The binder covered a largely β-stranded face of a lipocalin-like domain-containing protein from Yersinia, together with the loop at its N-terminus. All structures and binding outcomes here were computed, not measured.

Target: MLQDGSVSFPMGEKVSGRIHYKKNGTMAAQLYTTERRDFASLDWLEGSDAEMKSAFESALCYFGRYQINEEKQSITHIVEGGLFPNWVGTQMVRYYEFEKDRLILRTPTMPMNNIGQVGVLIWAKIF

Starting minibinder: GEEDEEVELTPLLFFFPPVDEEKKTISEATLESIRRILKRHGFSEEFYEAVKSWLIRQLKKEKPGDVSPPPPFPLNKKFLQ

The binder laid a long strand along the target's strands, flanked by two helices and a trailing loop. Each candidate was made from the best design so far, the incumbent, and compared with it.

The first candidate combined P to H at position 11, L to V at 13 and E to T at 62. Computed binding went down sharply. Binder P11 had nestled against target V15 and W123, L13 against target M11 and L121, and E62 had formed a salt bridge with target R106. No reliable pose emerged, so the loss could not be apportioned.

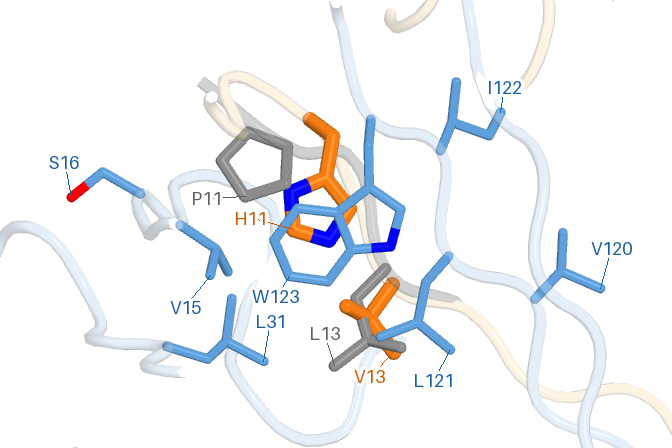
P to H at 11 and L to V at 13 near target V15, L121 and W123, with old side chains gray, new ones orange and target residues blue. These views use one predicted model apiece and draw its polar contacts as dashes; only those that persist from model to model count as bonds in the text.

E to M at position 3 was predicted to be tolerated, without gain. The loop glutamate had made no lasting contact, and methionine only grazed target K22, so little seemed to depend on this side chain. The starting design remained the incumbent.

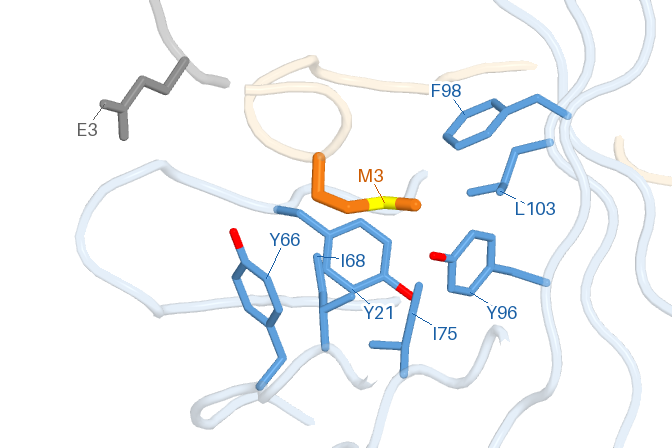
E to M at 3, with target Y21, Y96 and F98.

E to R at position 62 with P to N at 74 was strongly disfavored by the calculation, and no dependable pose was found. Arginine put a positive charge where glutamate had paired with target R106 and hydrogen-bonded to target T109. Binder P74 had been peripheral, making the charge reversal the likelier cause, though it was not isolated.

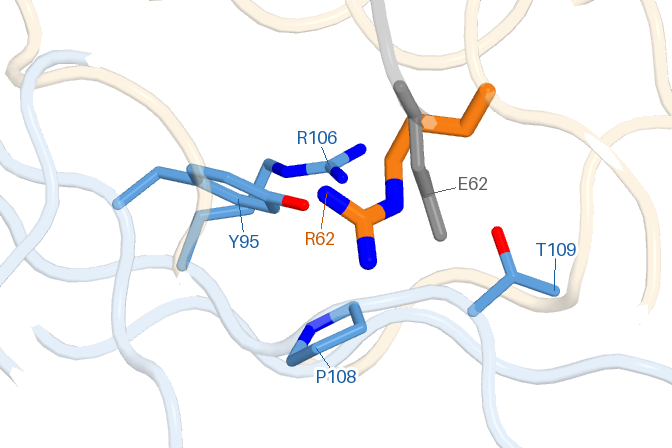
E to R at 62, with target Y95, R106, P108 and T109.

With S to P at position 68, predicted affinity increased, and this became the incumbent. Serine's hydrogen bond to target R94 gave way to light contact with target Q91 and V93. The larger change was distant: binder V7 paired its backbone with target Y21 and binder E6 hydrogen-bonded to target H20, while binder L13 left target M11 and L121. The strand appeared to have shifted register, perhaps helped indirectly by a stiffer loop.

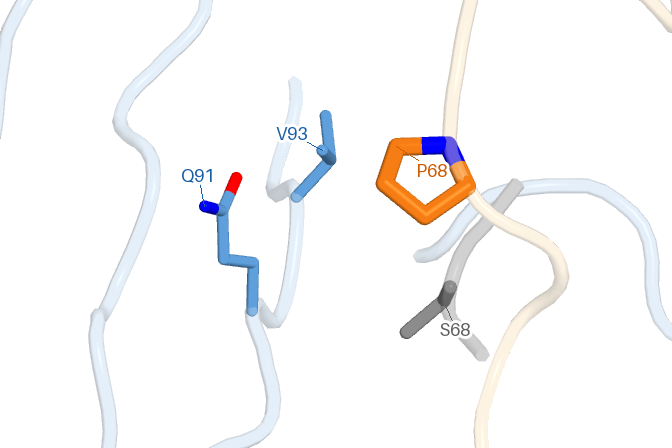
S to P at 68, with target Q91 and V93.

V to L at position 19, I to V at 34 and L to I at 80 gave a much poorer predicted binder. Binder V19 had hydrogen-bonded to the backbone of target G116 and rested against target V118, whereas leucine made no lasting contact. Positions 34 and 80 had little or no contact either way. The pose moved and the pairing with target Y21 disappeared. Valine's preference for strands may have mattered, but the substitutions were not separated.

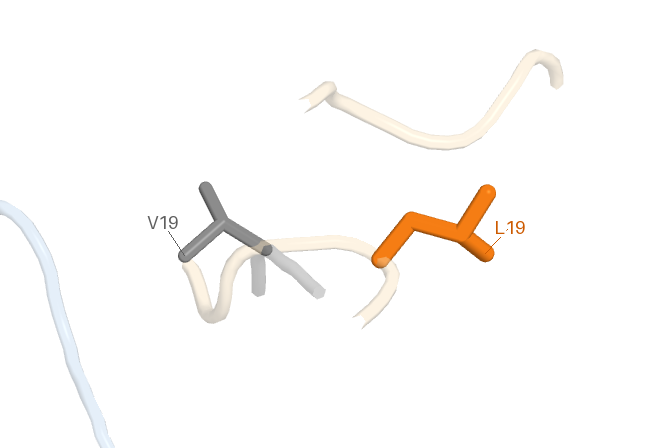
V to L at 19, with no target residue near enough to draw.

Computed binding went down with T to V at position 30. Valine has threonine's shape without its hydroxyl, and the hydrogen bond to target S6 dwindled to a faint touch. The binder also shifted and lost its pairing with target Y21, so the cost may have extended beyond that bond.

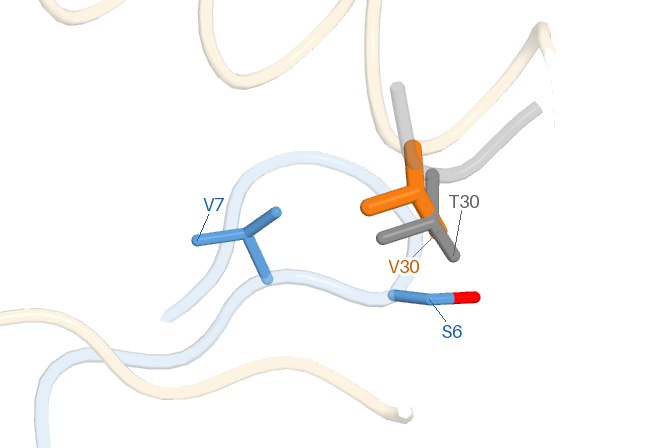
T to V at 30, with target S6 and V7.

L to M at position 9 with P to S at 11 was predicted to be severely damaging. Binder L9 had sat among target I19, L103 and W123, and P11 against target V15 and L31. The replacements lost this packing and instead made backbone bonds to target A124 and I122, respectively. The strand had apparently slipped, though neither substitution could be blamed alone.

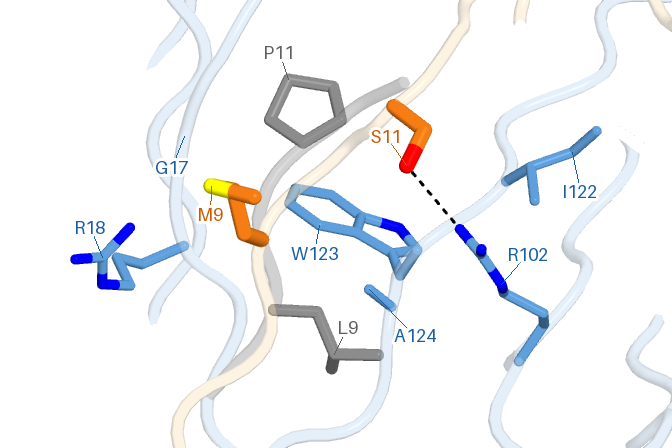
L to M at 9 and P to S at 11, with target R102, I122, W123 and A124.

N to S at position 76 left predicted affinity about level and was not kept. Asparagine had only brushed target E57 and serine made no persistent contact, so there was little to lose.

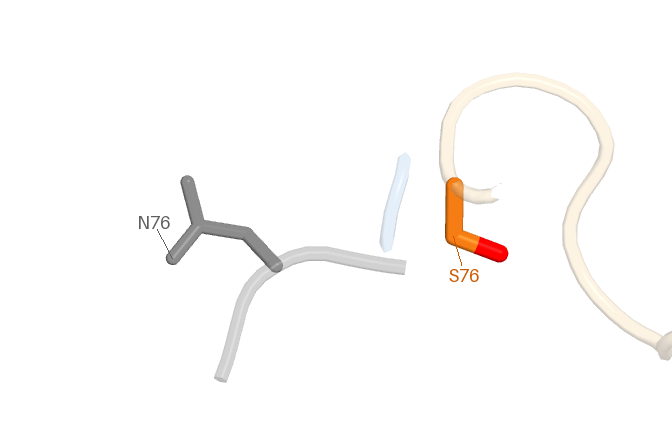
N to S at 76, with no target residue within drawing range.

L to V at position 9 was disfavored by the calculation. Of leucine's packing partners, valine retained only target W123, and its backbone bond moved from target I19 to G17 as the pose shifted. The shorter side chain probably could not reach far enough to anchor the strand.

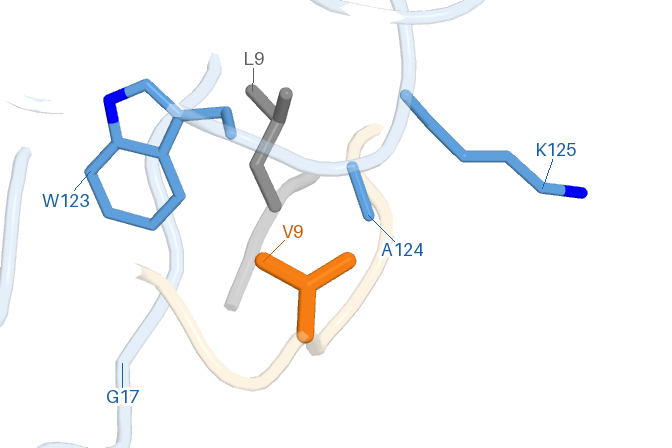
L to V at 9, with target G17, W123, A124 and K125.

F to R at position 14, E to V at 21 and L to F at 80 were together predicted to be advantageous, and all were carried forward. Arginine kept phenylalanine's contacts with target M11 and L121, presumably through its aliphatic stem, but lost others. Valine left target T109 to lie against P111 and bond to the backbone of N114, and binder F80 reached target M110. Any of these changes could have supplied the gain.

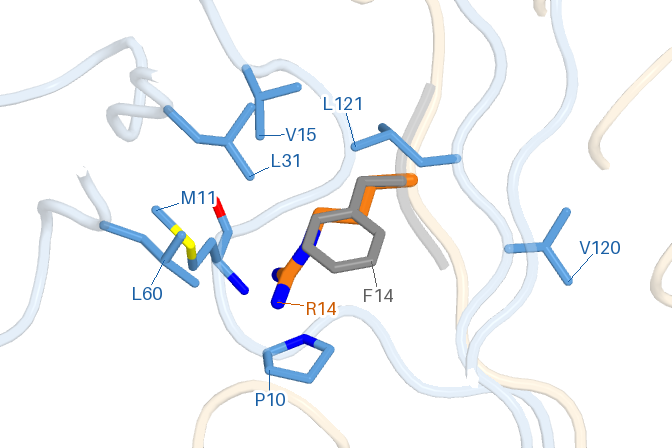
F to R at 14, with target M11, L31, V120 and L121.

W to F at position 54 was predicted to be tolerated but did not displace the incumbent. Phenylalanine covered the same patch, including target Y95, I104 and R106, suggesting that a smaller aromatic ring sufficed. The hydrogen bond from binder T30 to target S6 also vanished, so that bond seemed dispensable here.

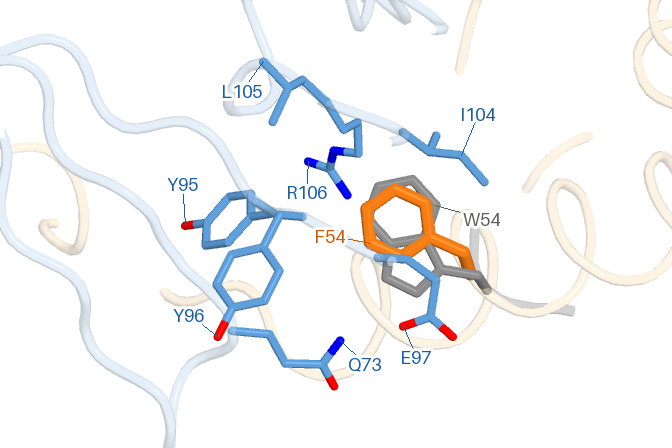
W to F at 54, with target Y95, E97, I104 and R106.

Computed binding held steady with L to F at position 9, and leucine stayed. The ring preserved leucine's packing and the backbone bond to target I19, and also reached target F98. The pocket apparently had room for extra bulk without rewarding it.

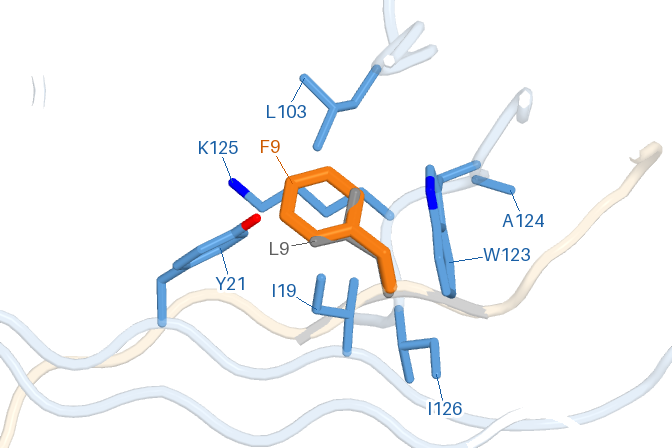
L to F at 9, with target I19, L103 and W123.

Predicted affinity decreased steeply with F to K at position 47 and E to L at 62. Lysine formed a salt bridge with target E99, but gave up phenylalanine's hydrophobic contact with target I104 and I122 and sat near the like charges of target K100 and R102. Leucine could make neither the salt bridge to target R106 nor glutamate's hydrogen bonds to target T109. Both changes plausibly contributed.

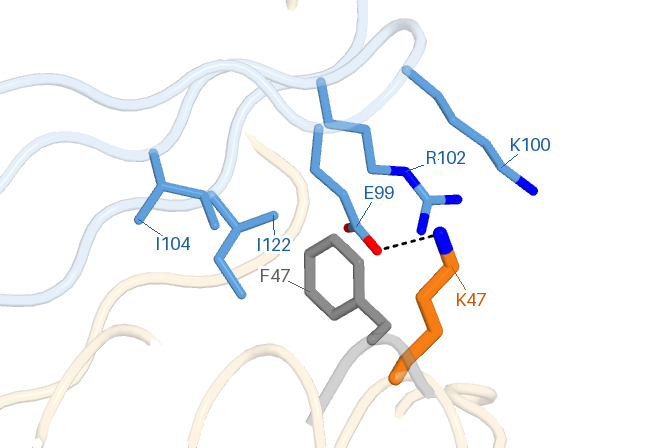
F to K at 47, with target E99, K100, R102, I104 and I122.

S to A at position 33 made little difference to computed binding and was not adopted. Both side chains merely skimmed target G5 and V7. The nearby salt bridge between binder R36 and target D4 was lost at no evident cost.

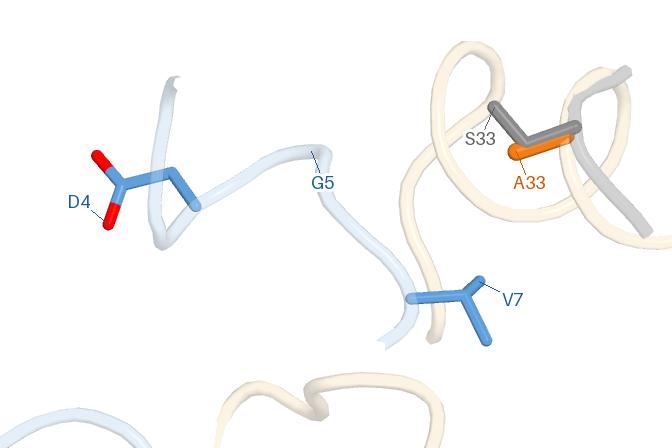
S to A at 33, with target D4, G5 and V7.

L to Y at position 12 with P to E at 72 produced a far poorer predicted binder. Tyrosine kept the backbone bond to target I122 but lost leucine's packing against target R102, I122 and A124, perhaps because the polar ring fitted badly. Position 72 had no stable contact before or after, although removing proline could have loosened the loop.

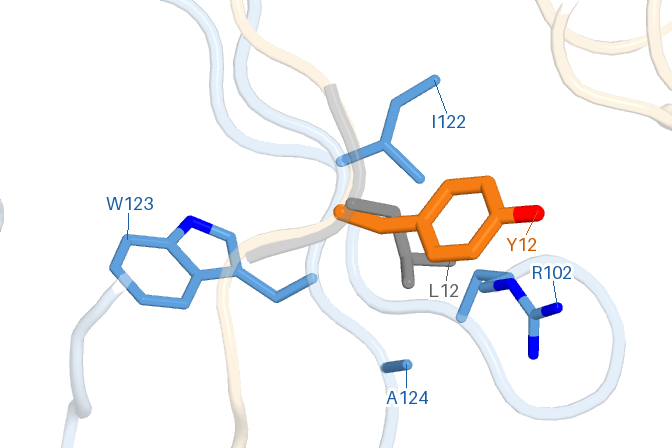
L to Y at 12, with target R102, I122 and A124.

P to F at position 17 with N to A at 76 was favored by the calculation and became the incumbent. Phenylalanine kept proline's backbone bond and contact with target V118 but lost target V120, while binder V21 gained target I115. Position 76 stayed clear of the target. These contacts did not explain the gain, though replacing proline may have regularized the strand.

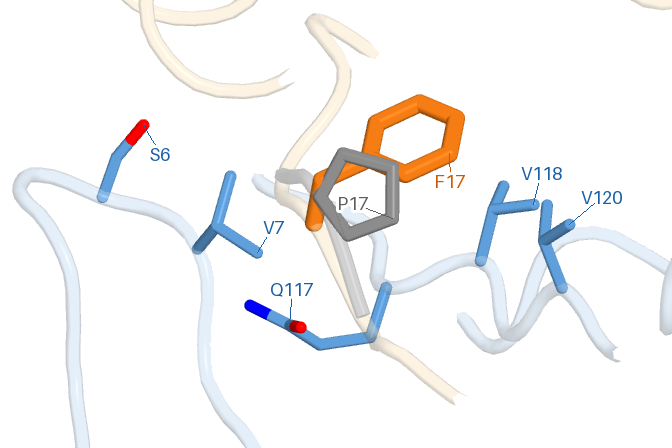
P to F at 17, with target S6, V7, V118 and V120.

L to K at position 9, P to A at 11 and L to M at 75 were predicted to be tolerated, leaving the incumbent in place. Lysine's long stem apparently stood in for leucine against target I19, L103 and W123. Alanine lost target V15 and L31 but gained a backbone bond to target G17, and position 75 remained unengaged. The binder's pairing with target Y21 and K23 lapsed.

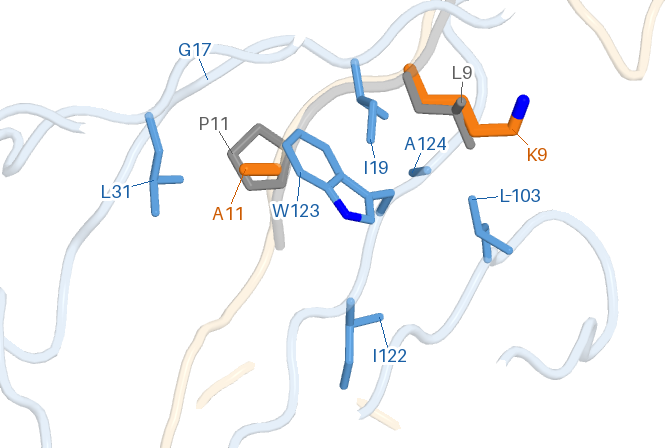
L to K at 9 and P to A at 11, with target G17, I19, L103 and W123.

The best design overall carried R14, F17, V21, P68, A76 and F80. It was a far better predicted binder than the start, with a confidently modelled interface.

Final sequence: GEEDEEVELTPLLRFFFPVDVEKKTISEATLESIRRILKRHGFSEEFYEAVKSWLIRQLKKEKPGDVPPPPPFPLAKKFFQ

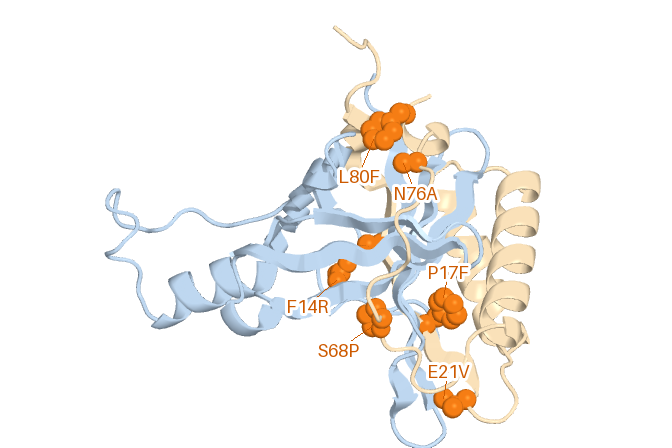
The final complex, with the target pale blue, the binder pale orange and side chains that differ from the start as orange spheres.

The predictions favored a long binder strand whose backbone paired with target G17 to K23 and N114 to I126. Binder position 9 needed reach into the pocket at target I19, L103 and W123: leucine and phenylalanine served, as did lysine alongside other changes, but valine did not. Methionine fared badly there when combined with serine at 11. Proline or alanine suited position 11, and leucine was the safer choice at 12.

Beyond the strand, the calculations favored an aromatic ring at binder position 54, threonine over valine at 30, and proline over serine at 68. They also supported keeping binder F47 against target I104 and I122, and binder E62 beside target R106 and T109, although both were only ever changed in combination. Positive charge at 47 or 62 looked best avoided, as did substitutions that pulled the strand out of register.